Scientist: The target is an acyl carrier protein from Pseudomonadota, possibly just one domain, and the binder is a nanobody.

Target: MSAPLGAQEERAWLDAPGVRGMMSRLLVENFDVEPHSLYSQARLDEDLCLDSLELVDFGMMLESQSGIELDVRVLNLAITLGDLADLVEAAQEMHKGGR

Starting design: QVQLVESGGGLVQAGGSLRLSCAASGRTFEKYIVGWFRQAPGKEREIVGAILPFGVGTYYADSVRGRVTISRDYAQNTVYLQMNSLKPEDTAVYYCAALSVKNARYFEEADAYDYWGQGTQVTVSS

Co-folded model of the target and the binder:
């Protein structure tokens, strides 16, 4: 019996400002992802159950909403939801500050 | 674990160009942010630039912006720092370093980086 860590994080992710909240809404609204599946260690393929076509679609939506160019190879790194959010946030900070 | 080895340093005249290489070995190098840092005599280590995995983002410090380019070759597990229009003030030991994507927001902070090369000397003469 696993701890309900996902349940605690799902409120944080759905209510989060910025990239985490935006990603949460994209996943729930467009990919039938259950809110309880939204936690930092969730893998896009295994835990969120996105197939290869859905990963491409998600990547394109994420590019559009974030303003960051995303190489599909990033999504194929078997990256977790938290890792992807952190990467997009860092890229946005690099773009905004030039630093 | 990631091991990093810099190469390509040397003596170059002001206005010249130099390309540094950071060769990596170890698991999942492609998942790491790679930063280039430099340390001039009597100064603290400072970031030169950083590159996120698969071109998601690049960063260049103001002191080098417009004069350097960072690129990655995933097939060879190597990151490059191309430096152009070199100035005497670019003289330093240059280091590459790897940062876990979990700590991506700290990409400018040297002490956040987990793995470091031993450095390569760049000397720019007048």
């Amino acid at each position: 019996m696993s701890a309900p860590l996902g349940a605690q994080e799902e409120r944080a992710w759905l209510d989060a400002p910025g990239v985490r909240g935006m990603m949460s809404r994209l996943l729930v609204e467009n990919f039938d992802v259950e809110p309880h599946s939204l936690y930092s260690q969730a893998r896009l393929d295994e835990d969120l159950c996105l197939d290869s076509l859905e990963l491409v679609d998600f990547g394109m939506m994420l590019e559009s909403q974030s303003g960051i160019e995303l190489d599909v190879r990033v999504l194929n790194l078997a990256i977790t939801l938290g890792d992807l959010a952190d990467l997009v946030e860092a890229a946005q900070e690099m773009h905004k500050g030039g630093r | 674990q990631v091991q990093l080895v810099e190469s390509g340093g040397g003596l170059v005249q002001a206005g010249g160009s130099l390309r540094l290489s950071c060769a990596a070995s170890g698991r999942t190098f492609e998942k790491y942010i790679v930063g280039w840092f430099r340390q001039a005599p009597g100064k603290e280590r400072e970031i030169v630039g950083a590159i996120l995995p698969f071109g998601v983002g690049t960063y260049y410090a103001d002191s080098v912006r417009g004069r350097v380019t960072i690129s990655r070759d995933y097939a060879q597990n190597t990151v490059y720092l191309q430096m152009n229009s070199l100035k005497p003030e670019d003289t330093a030991v240059y280091y590459c370093a790897a940062l876990s994507v979990k700590n991506a927001r700290y990409f400018e902070e040297a002490d956040a980086y987990d793995y470091w090369g031993q450095g390569t000397q760049v000397t720019v003469s007048s």

Where is the site?

Colleague: Near the target's C-terminus, where nonpolar L70, V74, L77, L87, A90 and M94 lie among acidic residues such as D83, D86 and E93. Numbering is sequential along each chain, without an antibody scheme. All structures and outcomes here are computed, and none comes from an experiment.

Scientist: The first trial swaps the binder's R105 in CDR3: R105E.

Colleague: Predicted affinity is essentially unchanged. The arginine has no steady partner, while glutamate lies against target E93. Like charges may offset that added contact. The swap is not kept.

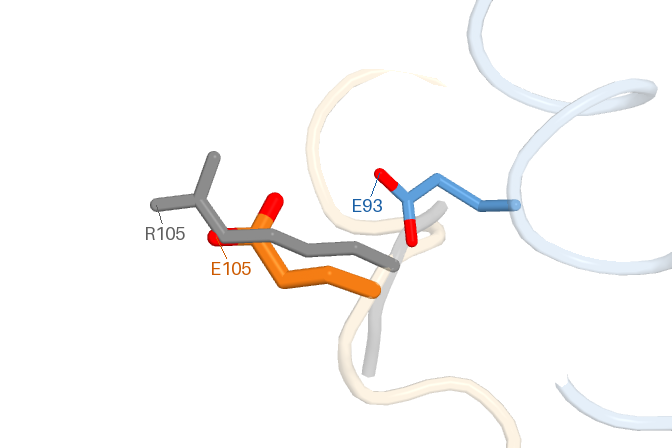
R105E beside target E93, with the old binder overlaid on the new pose, old side chain gray, new orange and target blue. Only one of the repeated predictions is pictured each time, with dashes for its possible hydrogen bonds; the text counts only contacts that most of the models share.

Scientist: What about L52G in CDR2 with A104S in CDR3?

Colleague: The pair is expected to reduce affinity. Binder L52 rests on target A90, A91 and M94, whereas glycine only grazes M94. Position 104 moves from target D86 to A90, and binder Y59 loses M94. This trial alone cannot separate the swaps.

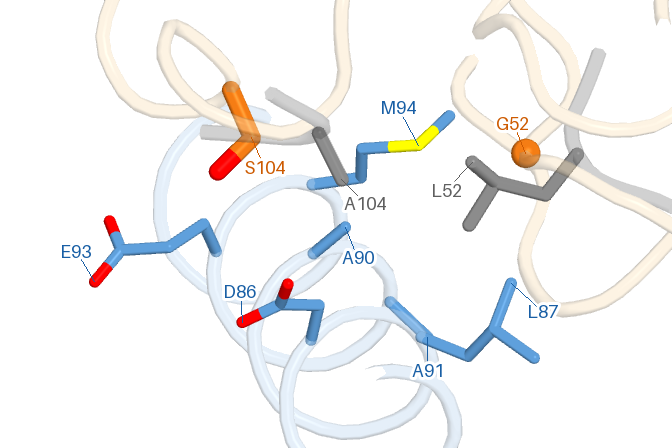
L52G and A104S near target D86, A90, A91 and M94.

Scientist: And V56Y in CDR2 with V101R?

Colleague: A large predicted loss, with no reliable pose. The valines sit against target L70 and L87 respectively. Larger, more polar side chains may fit those leucines poorly, though either swap could be responsible.

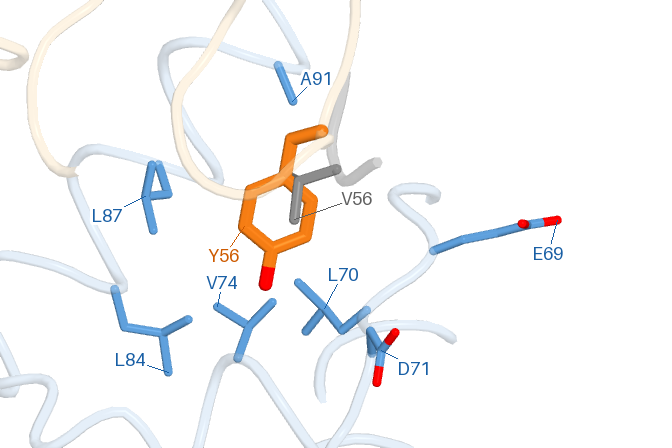
V56Y near target L70, V74 and L87.

Scientist: How does S100K in CDR3 fare?

Colleague: No real change is predicted. Neither serine nor lysine holds a contact with the target, so the charge presumably has nothing to pair with. The start remains the working design.

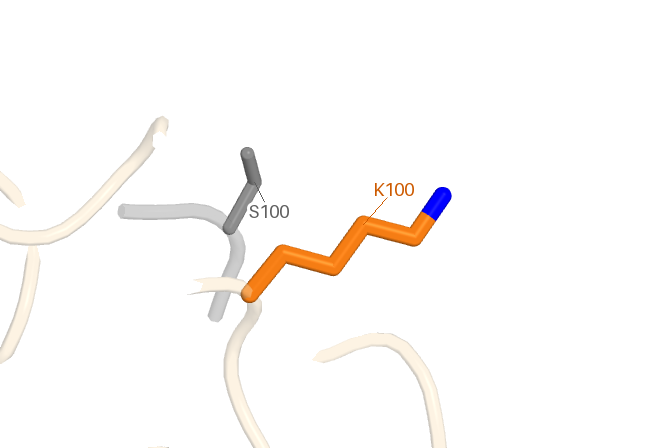
S100K, with no target residue close enough to draw.

Scientist: P53R with F54T, both in CDR2?

Colleague: Expected affinity drops sharply, and the binder cannot be placed with confidence. Its P53 touches target L87, and its F54 spreads over D71, R73, V74 and L77. Giving up both nonpolar rings plausibly undoes that fit.

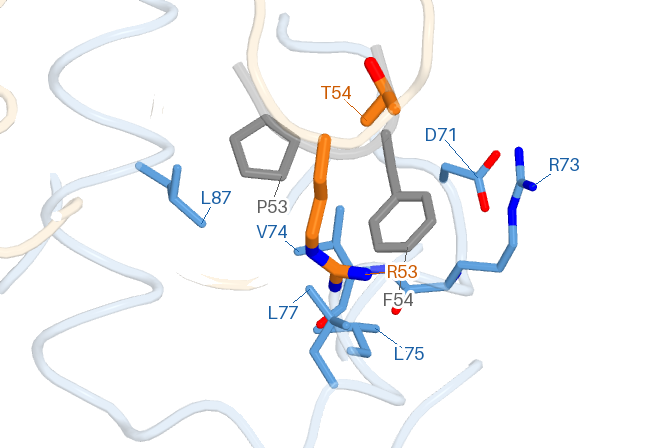
P53R and F54T overlaid on the earlier pose, near target V74, L77 and L87.

Scientist: What does L52G do alone?

Colleague: It is expected to enhance affinity, and this becomes the working design. Glycine again only brushes target M94, but the pose shifts: binder I33 and P53 reach target A90, and F54 reaches I79, although Y59 loses M94. Removing bulk may let the neighbors settle closer. It also suggests that A104S is the liability in the earlier pair.

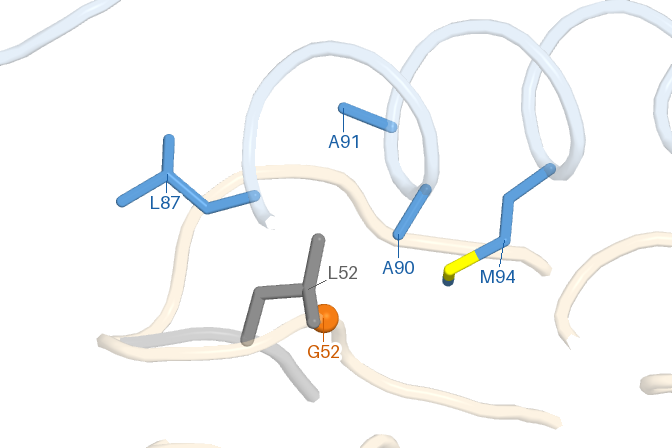
L52G facing target L87, A90, A91 and M94.

Scientist: From there, G52W with P53D?

Colleague: That brings a large predicted loss and no dependable pose. Tryptophan refills the space beside target M94, while aspartate puts a charge where proline meets target L87 and A90. Crowding or a buried charge could each explain it.

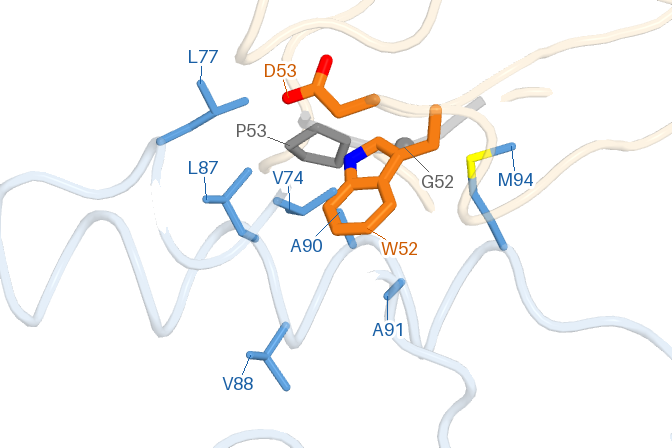
G52W and P53D near target L87, A90 and M94.

Scientist: What about R105G?

Colleague: It is expected to reduce affinity greatly, leaving the pose uncertain. The arginine only skims target E93, so contacts do not explain a change this big. Glycine might alter how CDR3 folds.

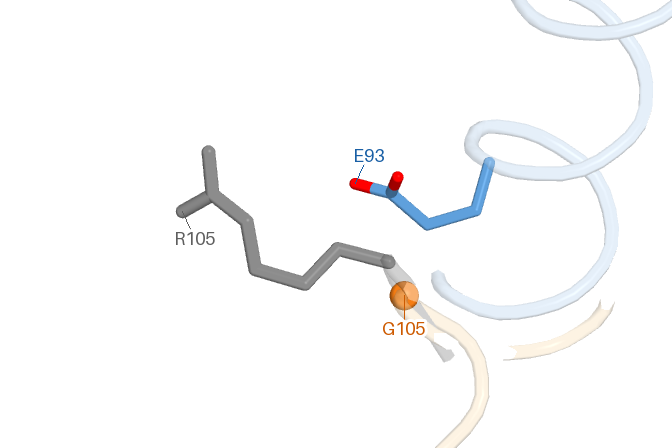
R105G beside target E93.

Scientist: I51Q and F54N in CDR2?

Colleague: Together they give a predicted loss. Position 51 grazes target M94 either way. Binder F54 covers target V74, L77, I79 and L87, but asparagine just brushes V74 and L77. The pose shifts, and binder K31, P53 and A104 lose target D83, A90 and E93 respectively. I suspect the missing ring, though this trial does not isolate it.

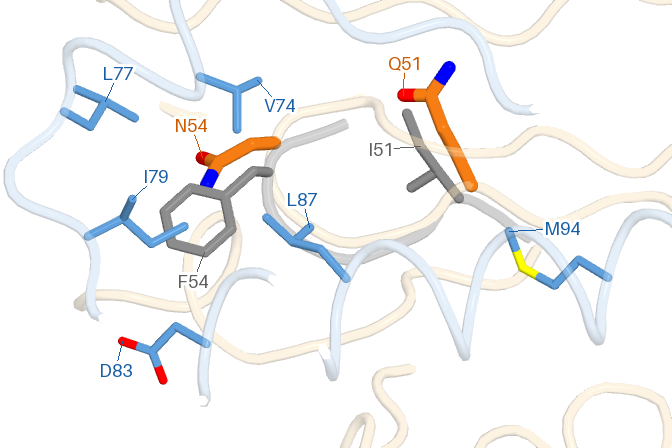
I51Q and F54N near target V74, L77, I79, L87 and M94.

Scientist: K31N in CDR1 with Y59I in CDR2?

Colleague: Predicted affinity falls steeply, and no convincing pose emerges. Binder K31 forms a salt bridge with target D83, which neutral asparagine cannot replace. Binder Y59 lies on target G97 and G98, which isoleucine may not reach. Either could matter.

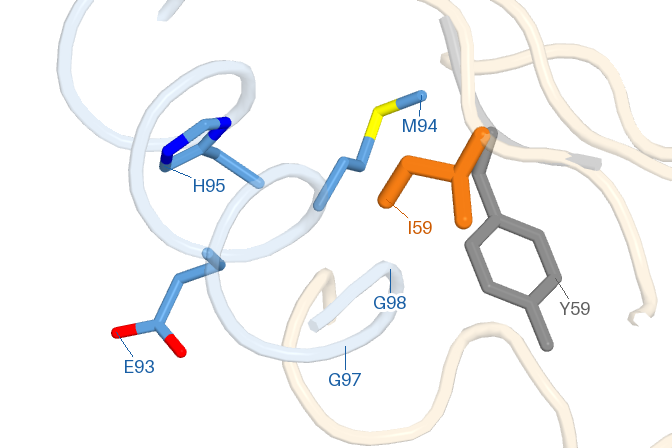
Y59I overlaid on the earlier pose, near target G97 and G98.

Scientist: And V101I?

Colleague: The predicted loss is large. Isoleucine keeps valine's contact with target D86 and adds A90, but binder I33 and P53 lose A90, and K31 loses D83. One extra carbon seems enough to nudge the other loops away.

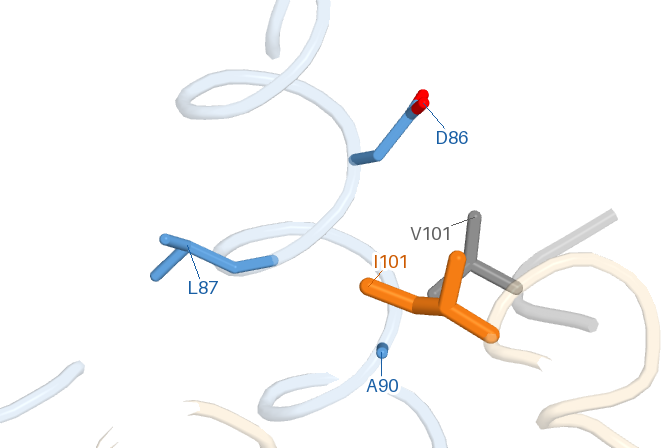
V101I near target D86, L87 and A90.

Scientist: What happens with R105N?

Colleague: It is expected to reduce affinity. Where arginine skims target E93, asparagine hydrogen-bonds to the backbone of target E69 and D71 and touches L70. These contacts belong to a different pose, so they do not simply add to the existing interface.

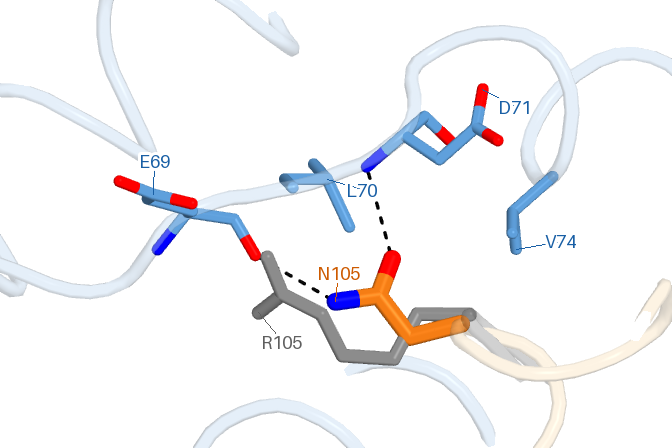
R105N near target E69, L70 and D71, with the old binder overlaid on the new pose.

Scientist: F107W in CDR3?

Colleague: A large loss is predicted. Both rings meet target M94 and G97, and binder K102 gains a salt bridge to target D86. Yet binder K31 loses D83, and I33 and P53 lose A90, just as with V101I. Extra bulk may again disturb the seating.

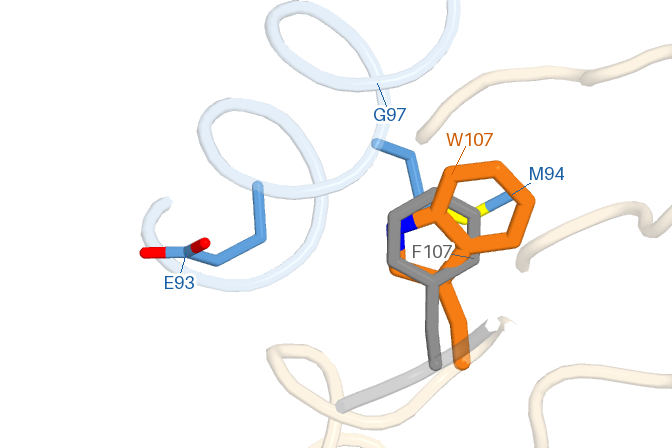
F107W near target E93, M94 and G97.

Scientist: How about F54L?

Colleague: This swap is expected to reduce affinity severely. Leucine holds no steady contact where phenylalanine spans target V74, L77, I79 and L87, and the binder adopts another pose. Being hydrophobic is apparently insufficient, and the broad, flat ring seems to matter.

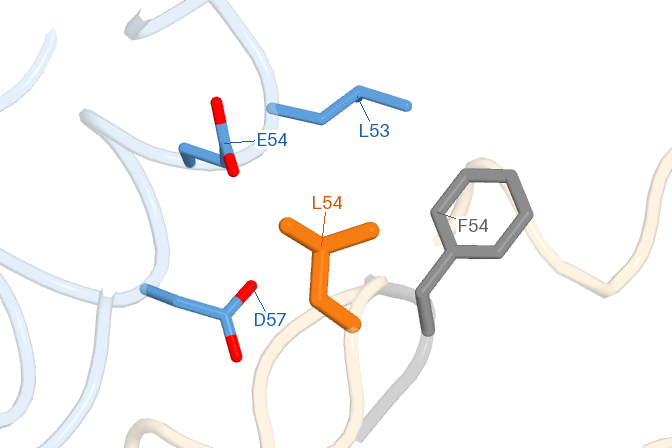
F54L near the target's L53, E54 and D57, with the old binder overlaid on the new pose.

Scientist: And F54L together with P53L?

Colleague: Also a large predicted loss, now without a credible pose. Beyond the phenylalanine, the binder gives up the proline that meets target L87 and A90. Since F54L alone fares so poorly, this says little about P53L.

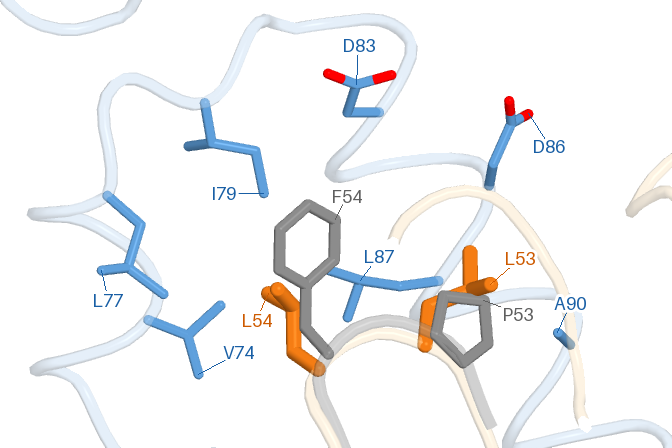
P53L and F54L overlaid on the earlier pose, near target V74, I79, L87 and A90.

Scientist: R105G with E108L in CDR3?

Colleague: This pair yields a predicted gain and joins the working design. Instead of skimming target E93, position 105 makes a backbone-to-backbone hydrogen bond with target R99. Position 108 only grazes target G97, before and after. Binder F54 adds target D83 and F107 adds G98, while Y59 loses G97 and G98. R105G alone is a large predicted loss, so the leucine matters here, perhaps by reshaping the loop or removing a charge near an acidic surface. E108L is untested alone.

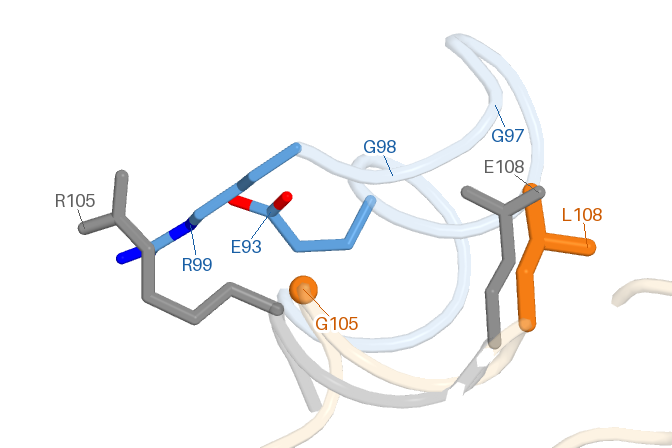
R105G and E108L near target E93, G97, G98 and R99.

Scientist: Which design is best overall?

Colleague: The one carrying L52G, R105G and E108L. Its modelled interface is confident, and its predicted affinity is far above the start's.

Final design: QVQLVESGGGLVQAGGSLRLSCAASGRTFEKYIVGWFRQAPGKEREIVGAIGPFGVGTYYADSVRGRVTISRDYAQNTVYLQMNSLKPEDTAVYYCAALSVKNAGYFLEADAYDYWGQGTQVTVSS

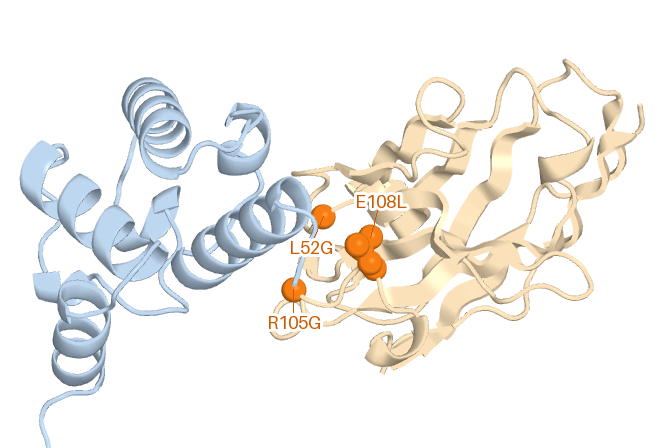
The final complex, target pale blue and binder pale orange, with side chains that differ from the start as orange spheres.

Scientist: So what does this target want from a binder?

Colleague: The predictions favor a close, largely nonpolar fit. Binder F54 supplies an aromatic ring over target V74, I79 and L87. Compact P53 and V56 also meet L87, I33 covers A90 and M94, and F107 lies along M94, G97 and G98. A lysine at binder 31 pairs with target D83. Small residues suit the binder's remaining positions: glycine at 52, valine at 101 and probably alanine at 104. Glycine at 105 is favored only alongside L108.

They argue against replacing F54, enlarging V101 or F107, and trading the existing fit for one new contact. Charges at binder 53 or 101 also look risky, though they appear only in paired swaps.